# Designing a minibinder for the molybdopterin synthase catalytic subunit

How can one small protein suit a surface that is both oily and charged? This site on the bacterial molybdopterin synthase catalytic subunit poses that problem: its strands are largely nonpolar, while the surrounding helices and loops mix hydrophobic side chains with basic ones.

The target sequence: MFRIVRTPIVLERLVRAVRDPAAGAVVVFLGTTRNRNAGRRVVRLEYEAYGRMAAAEMRRLAAEAERRWPIRKVAMAHRIGLVPIGQASVAIAVSAGHRAEAFAACRWLIDRLKAIVPIWKREHFRGGRVWIGPQSGTPSRRPRAARRPSR

The starting minibinder, 67 residues long: RRSRRRREFADELKAEFREFVDDDEDPDLWLDFSFDPDGRITVHVELETDDRLDRLRAEFDRDEFLQ

This is the structural model for those sequences.
């Protein structure tokens, strides 16, 4: 199951998608962002093209994870559009015979999607947009002056 | 015994789940364990930083817990 959705991600659907009688371990990750540049400034025409490319990329990453680790099943969902604070924008589920493979593959998939999601996400209106790309990897992921107080 | 093994397992999982967060953040990590009558163990995890709240659900059979 590799889906781009505009609705809330349902955790139980991913768990069911990766259930396997031979899997002794299932790991599901739900990634969220708190108070980011979320809004209704995304151009509608980009959603369909982004959705097809993102689903294809998720399928490619899943196939690579299956080559790298002896895992059973992979499911991924990515929510596009406005994602309220505290709701998941991405979910990854992996089942495997043992927990070590499930963790390793799930973590690897999360890292790969974090690198891809900024490329495929445009948070702008036409004519006034800033492209957020993943080419940096993470050198300014946490700028020294932009760290927020915890609480 | 069981309480010692549960603490060891929890410590293993804490270390594993910290790898889901970048090293330059100090995450608040919360784990809640559920031991099913069928022998499966369900773990709910919250990882909280200034910028996000990540959640995980992990399910293991009993053999994974005893390893």
């Amino acid at each position: 199951m590799f889906r781009i959705v505009r609705t809330p991600i349902v955790l139980e659907r991913l768990v069911r998608a990766v259930r396997d009688p031979a899997a002794g371990a299932v790991v599901v990750f739900l990634g969220t962002t708190r108070n980011r540049n979320a809004g209704r400034r995304v151009v509608r025409l980009e959603y369909e093209a982004y959705g097809r490319m993102a689903a294809a990329e998720m399928r490619r990453l899943a196939a690579e994870a299956e080559r790298r680790w002896p895992i059973r099943k992979v499911a991924m969902a990515h929510r596009i559009g406005l994602v309220p604070i505290g709701q998941a924008s991405v979910a990854i589920a992996v089942s495997a015979g043992h927990r070590a493979e499930a963790f390793a593959a799930c973590r690897w998939l999360i890292d790969r999607l974090k690198a891809i999601v900024p490329i495929w996400k445009r948070e702008h209106f036409r004519g006034g947009r800033v492209w957020i790309g993943p080419q940096s990897g993470t050198p300014s992921r946490r700028p020294r002056a932009a760290r927020r107080p915890s609480r | 015994r069981r309480s010692r093994r549960r603490r060891e397992f929890a410590d293993e999982l804490k270390a594993e789940f910290r790898e889901f967060v970048d090293d330059d953040e100090d995450p608040d990590l919360w784990l809640d364990f559920s031991f099913d009558p069928d022998g499966r163990i369900t773990v709910h995890v919250e990882l909280e930083t200034d910028d996000r709240l990540d959640r995980l659900r992990a399910e293991f059979d009993r053999d994974e817990f005893l390893q």

Every structure and binding outcome here comes from calculation, not experiment. Each round tests one mutation on the current lead, initially the starting design, and only a predicted improvement is carried forward.

## 1. L53P

What happens when L53P puts proline in the binder's third strand? The modelled interaction gets much weaker. Binder Leu53 makes a backbone hydrogen bond to target Thr32, whereas the variant cannot be placed reliably. Proline lacks an amide hydrogen and restricts the backbone, which probably disrupts strand pairing.

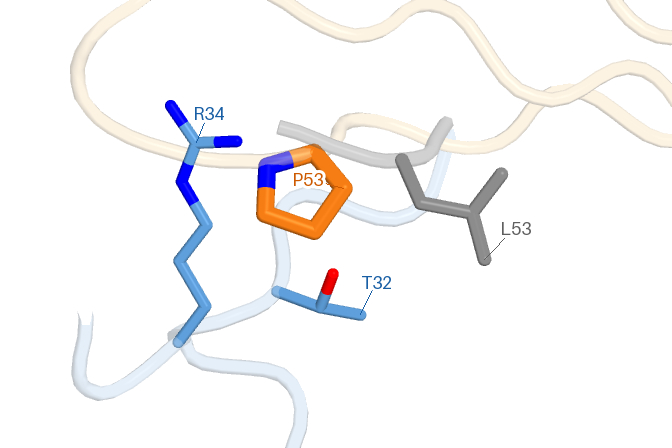
L53P beside target Thr32 and Arg34, with the old side chain gray, the new one orange and target residues blue. Dashes in these pictures mark polar contacts in a single prediction; the text follows the consensus of the predictions, so the two can differ.

## 2. E64K

How does E64K, a charge reversal in the binder's second helix, fare? It is expected to reduce affinity sharply. Binder Glu64 hydrogen-bonds to target His98 and Arg99 and forms a salt bridge with the latter. With lysine, no convincing complex emerges, plausibly because attraction to the arginine becomes repulsion.

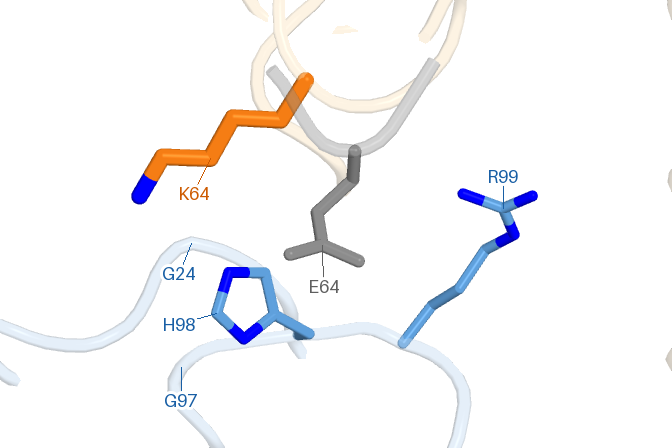
E64K with target Gly24, Gly97, His98 and Arg99.

## 3. D54S

What does D54S, a smaller, neutral residue in the third strand, do? The calculation disfavors it. Binder Asp54 rests against target Phe29, and the serine variant's position is uncertain. Serine may be too short to preserve that packing.

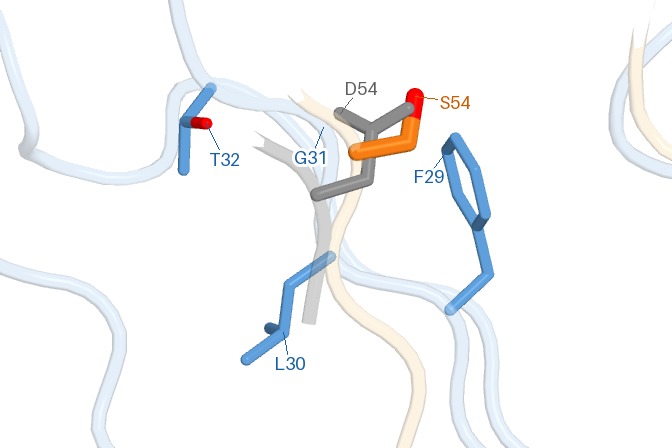
D54S alongside target Phe29 through Thr32.

## 4. E59G

What if E59G removes a side chain farther along that strand? This is predicted to weaken binding greatly. Binder Glu59 pairs its backbone with target Val26 and forms a salt bridge with target Arg19. The variant has no dependable binding mode, perhaps because glycine both forfeits the charge and loosens the strand.

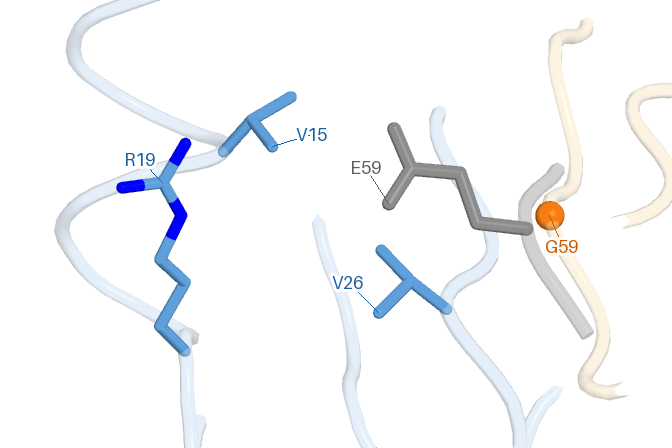
E59G with target Val15, Arg19 and Val26.

## 5. D50H

How does the loop mutation D50H compare? Predicted binding is about the same, so the current lead stays. Binder Asp50 only grazes target Arg34 and Pro149, and histidine finds no lasting partner. The binder shifts, and its Arg55 gains a hydrogen bond to the backbone of target Gly86, without evident net benefit.

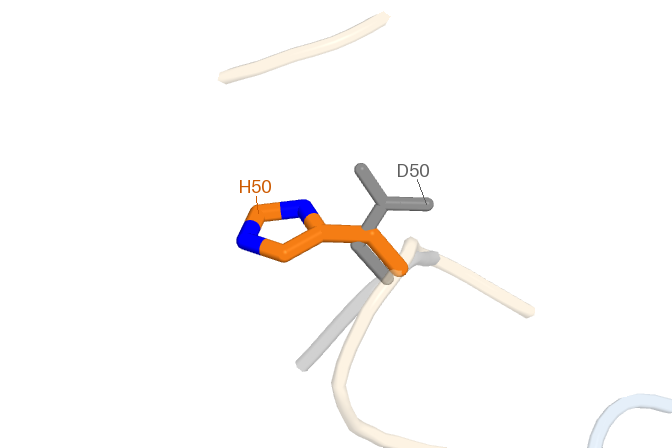
D50H, with the old binder overlaid on the new pose and no target residue near enough to draw.

## 6. E59L

What comes of making position 59 hydrophobic with E59L? It is strongly disfavored by the calculation, which yields no trustworthy complex. Leucine cannot replace the salt bridge to target Arg19. Since glycine and leucine both fare badly, the missing charge is a likelier common cause than flexibility.

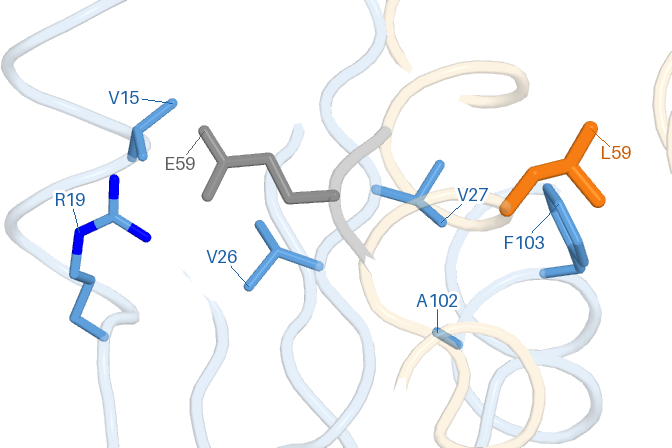
E59L overlaid on the earlier pose, near target Val15, Arg19, Val26 and Phe103.

## 7. E25W

What follows when E25W places tryptophan in a binder loop? Expected affinity falls steeply. Binder Glu25 has no persistent contact with the target, yet the variant cannot be positioned with confidence. The contacts do not explain this result.

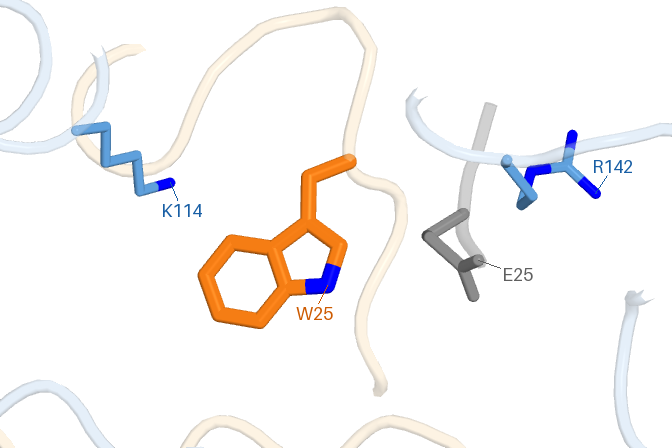
E25W overlaid on the earlier pose, with target Lys114 and Arg142.

## 8. D24Y

And D24Y, next door in the same loop? The modelled interaction gets weaker, and the starting design remains the current lead. Binder Asp24 also lacks a steady partner, and the variant's placement is unresolved. Both loop mutations remove negative charge, which might matter against a basic site, but no contact establishes that.

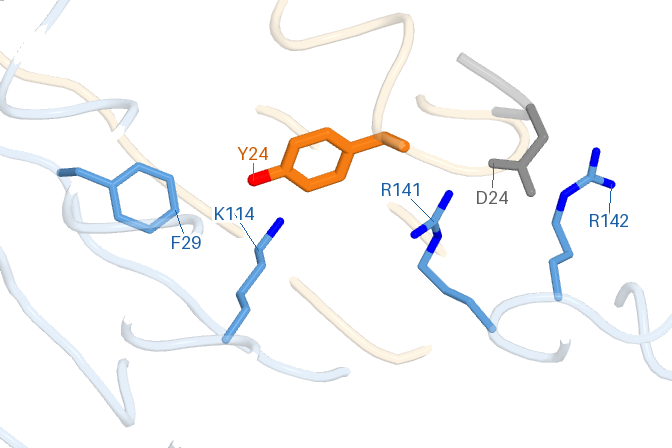
D24Y overlaid on the earlier pose, with target Phe29, Lys114, Arg141 and Arg142.

## 9. F17I

What does F17I do in the binder's first helix? It is predicted to strengthen binding, and the variant becomes the current lead. Both phenylalanine and isoleucine lie against target Phe103, so the smaller residue may help by letting its neighbors settle differently.

Binder Glu16 and Leu56 gain packing against target Arg99 and Val27, respectively, and binder Phe20 gains a backbone hydrogen bond to target Arg107. Meanwhile, target Arg34 loses its salt bridge to binder Glu48 and its hydrogen bond to binder Thr49.

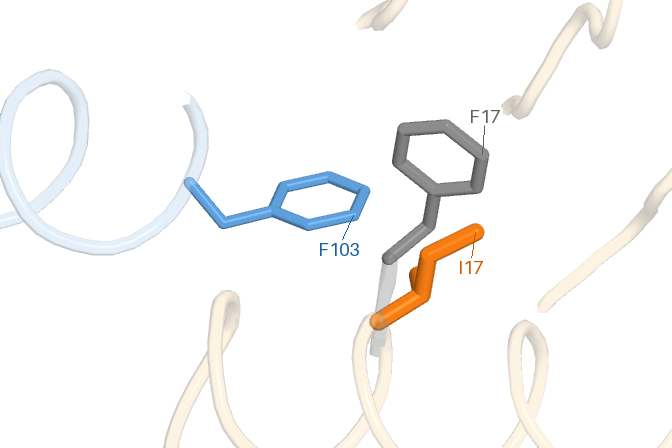
F17I beside target Phe103.

## 10. L13V

How does L13V, one helical turn away, turn out? It is expected to enhance affinity and joins F17I in the current lead. Binder Leu13 presses against target Phe103, while valine merely brushes target Arg99. Elsewhere, binder Glu64 gains packing against target Gly24. Less bulk here may let the whole binder seat better.

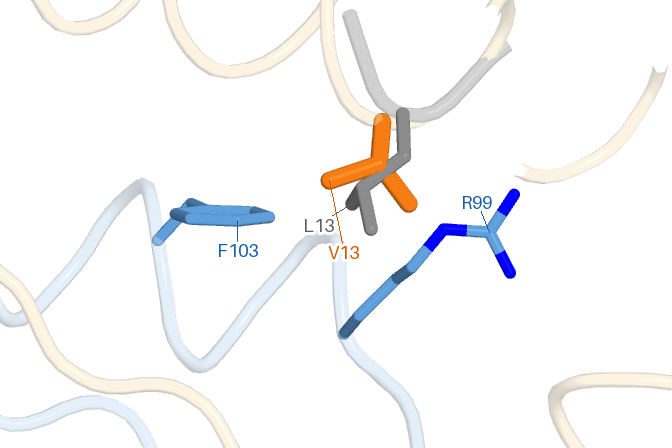
L13V with target Arg99 and Phe103.

## 11. R57Y

What if R57Y exchanges a charge for an aromatic ring in the third strand? The calculation favors it, and it enters the current lead. Binder Arg57 touches target Leu11, forms a salt bridge with target Glu12 and pairs its backbone with target Val28. Tyrosine gives up the salt bridge but keeps the rest, adding packing against target Val15 and Val28.

Its broad ring seems to suit this nonpolar patch. Binder Ala58 and Glu59 also gain packing against target Val27 and Val26, respectively.

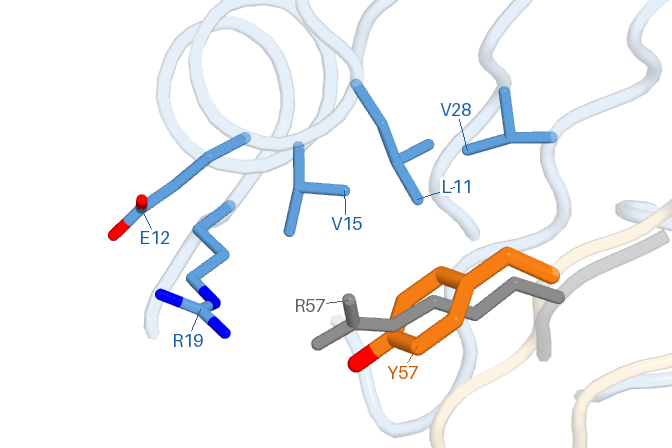
R57Y among target Leu11, Glu12, Val15, Arg19 and Val28.

## 12. Q67R

What is the effect of Q67R at the binder's C-terminus? Expected affinity holds roughly level, and glutamine stays. Either residue hydrogen-bonds to target His98, and arginine also leans against it. That gain may be offset by binder Asp54 losing its hydrogen bond to the backbone of target Thr32.

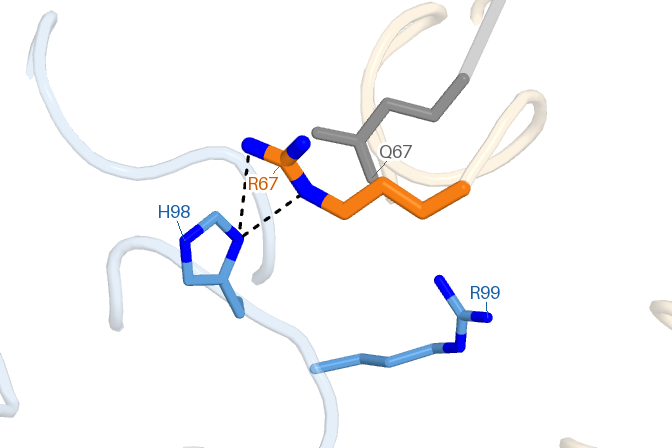
Q67R near target His98 and Arg99.

## 13. R40D

How does R40D, reversing a charge in the second strand, compare? The modelled interaction is essentially unchanged, and the mutation is not kept. Binder Arg40 lies near the like charge of target Arg19. Aspartate removes that pairing but forms no stable contact, suggesting that the repulsion costs little.

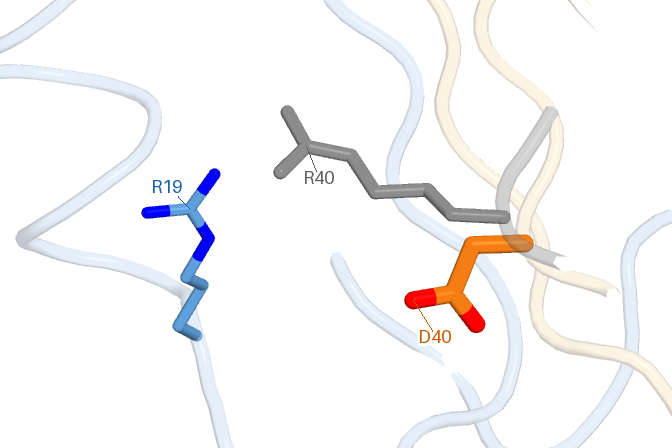
R40D with target Arg19.

## 14. E59I

What happens with E59I, a beta-branched residue in the third strand? It is predicted to weaken binding, so glutamate stays. Isoleucine keeps the backbone bond to target Val26 and reaches target Val15, but loses the salt bridge to target Arg19. Binder Tyr57 also loses its packing against target Val15 and Val28, although binder Leu56 gains contact with target Val27.

The penalty is milder than for glycine or leucine, possibly because isoleucine suits strands, though the current lead has also changed since those rounds.

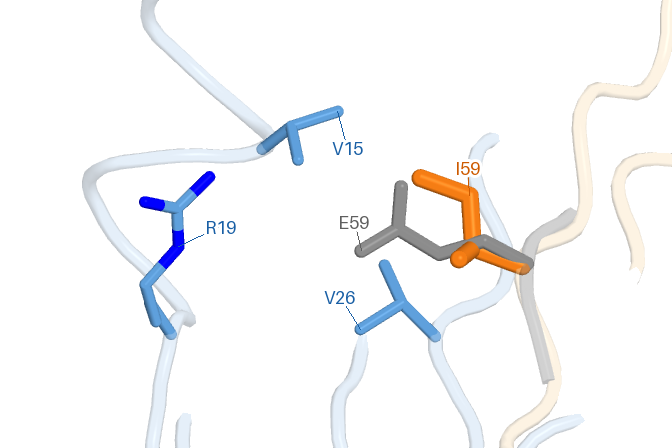
E59I beside target Val15, Arg19 and Val26.

## 15. Y57A

Where does Y57A, in the same strand, leave the design? Predicted affinity drops greatly, and tyrosine is retained. Binder Tyr57 covers target Leu11, Val15 and Val28, while the alanine variant has no reliable placement. A methyl group is probably too small to span the patch.

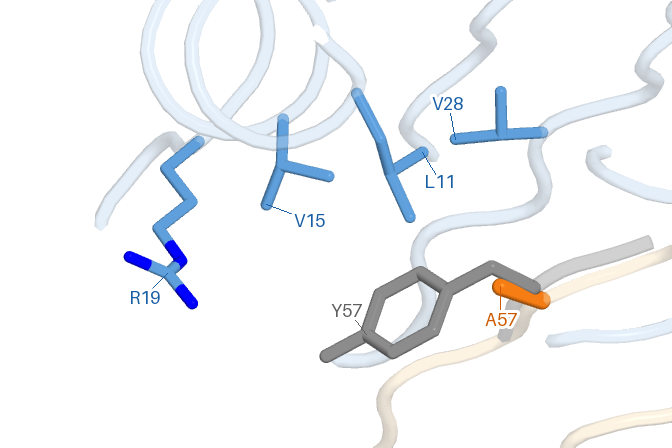
Y57A overlaid on the earlier pose, with target Leu11, Val15, Arg19 and Val28.

## 16. A10I

What does A10I, adding bulk to the first helix, bring? The calculation shows no real preference, so alanine remains. Neither residue engages the target consistently, which presumably leaves the extra hydrophobic surface with little to contribute.

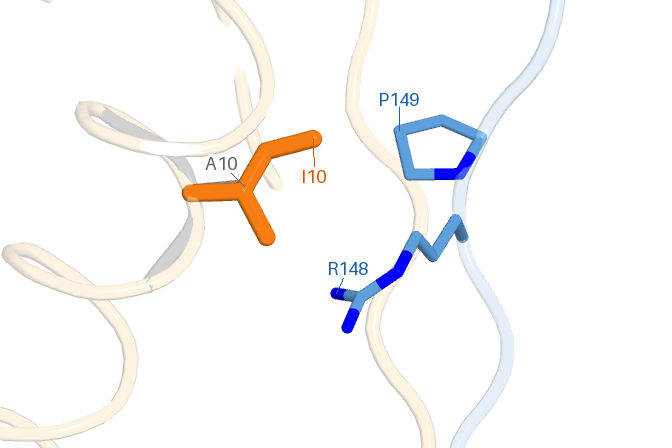
A10I, with the old binder overlaid on the new pose, near target Arg148 and Pro149.

## 17. E16L

How does E16L, removing a charge from that helix, fare? Modelled binding stays about level, and the current lead stands. Binder Glu16 touches target Phe103 and makes a salt bridge and a backbone hydrogen bond with target Arg107. Leucine instead nestles against target Arg99 and Phe103.

Other residues may compensate, as binder Glu19 and Asp22 pick up polar bonds to target Arg107. Target Phe103 gains contact with binder Ala58 but loses binder Ile17.

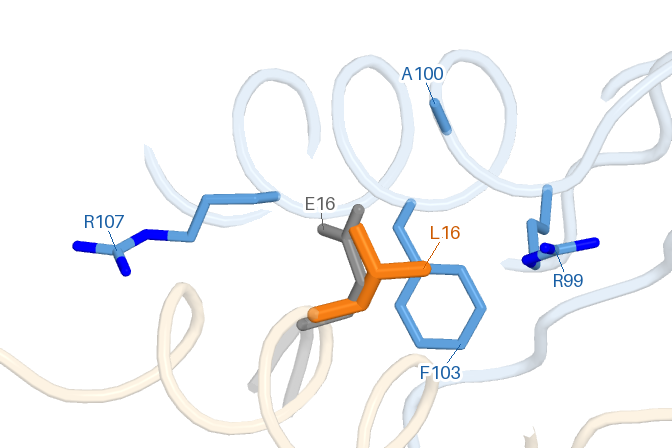
E16L with target Arg99, Ala100, Phe103 and Arg107.

## 18. V13M

What results from V13M, a longer side chain in the first helix? It is expected to reduce affinity and is not adopted. In this comparison binder Val13 only skims target Phe103. Methionine packs against that ring, but binder Ile17 loses contact with it, and binder Ala58 loses target Val27. As with leucine here, a larger residue may obstruct better packing nearby.

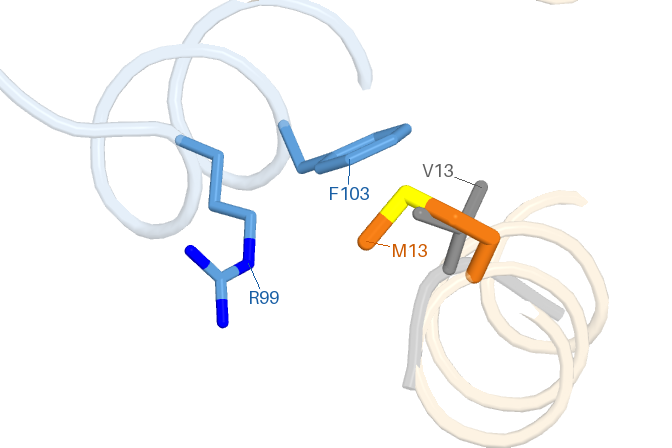
V13M beside target Arg99 and Phe103.

## The resulting design

The best design carries F17I, L13V and R57Y. It is predicted to bind far better than the starting design, with a confidently modelled interface.

Its sequence: RRSRRRREFADEVKAEIREFVDDDEDPDLWLDFSFDPDGRITVHVELETDDRLDRLYAEFDRDEFLQ

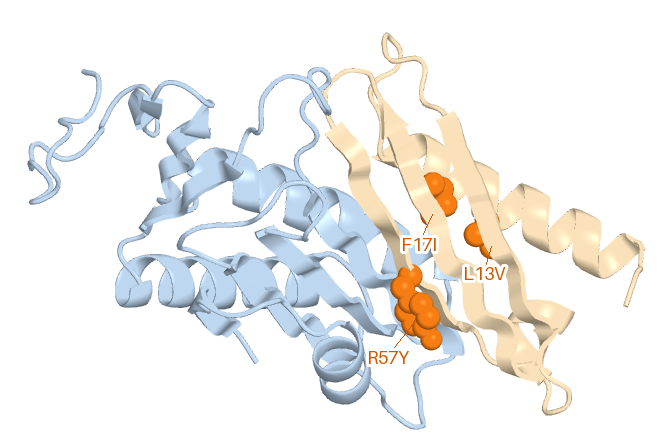
The final complex, with the target pale blue, the binder pale orange and side chains that differ from the start as orange spheres.

## What this target wants

The predictions favor a binder strand that pairs through positions 53, 55, 57 and 59 with the backbone of target Thr32, Leu30, Val28 and Val26. Along it, they prefer tyrosine at 57 to cover the nonpolar patch, glutamate at 59 to meet target Arg19, and aspartate over serine at 54. Just beyond, binder Glu64 supplies an acid for target His98 and Arg99.

Around target Phe103, which binder Phe20 and Phe60 also contact, the calculations favor compact branched residues: valine at binder position 13 and isoleucine at 17. The mutations tried at binder positions 10, 16, 40, 50 and 67 make little predicted difference.

In the binder, the predictions argue against proline at 53, alanine at 57, longer side chains at 13, loss of the acid at 59 and a charge reversal at 64. They also disfavor aromatic replacements for the loop acids at 24 and 25, even though those acids have no steady partner on the target.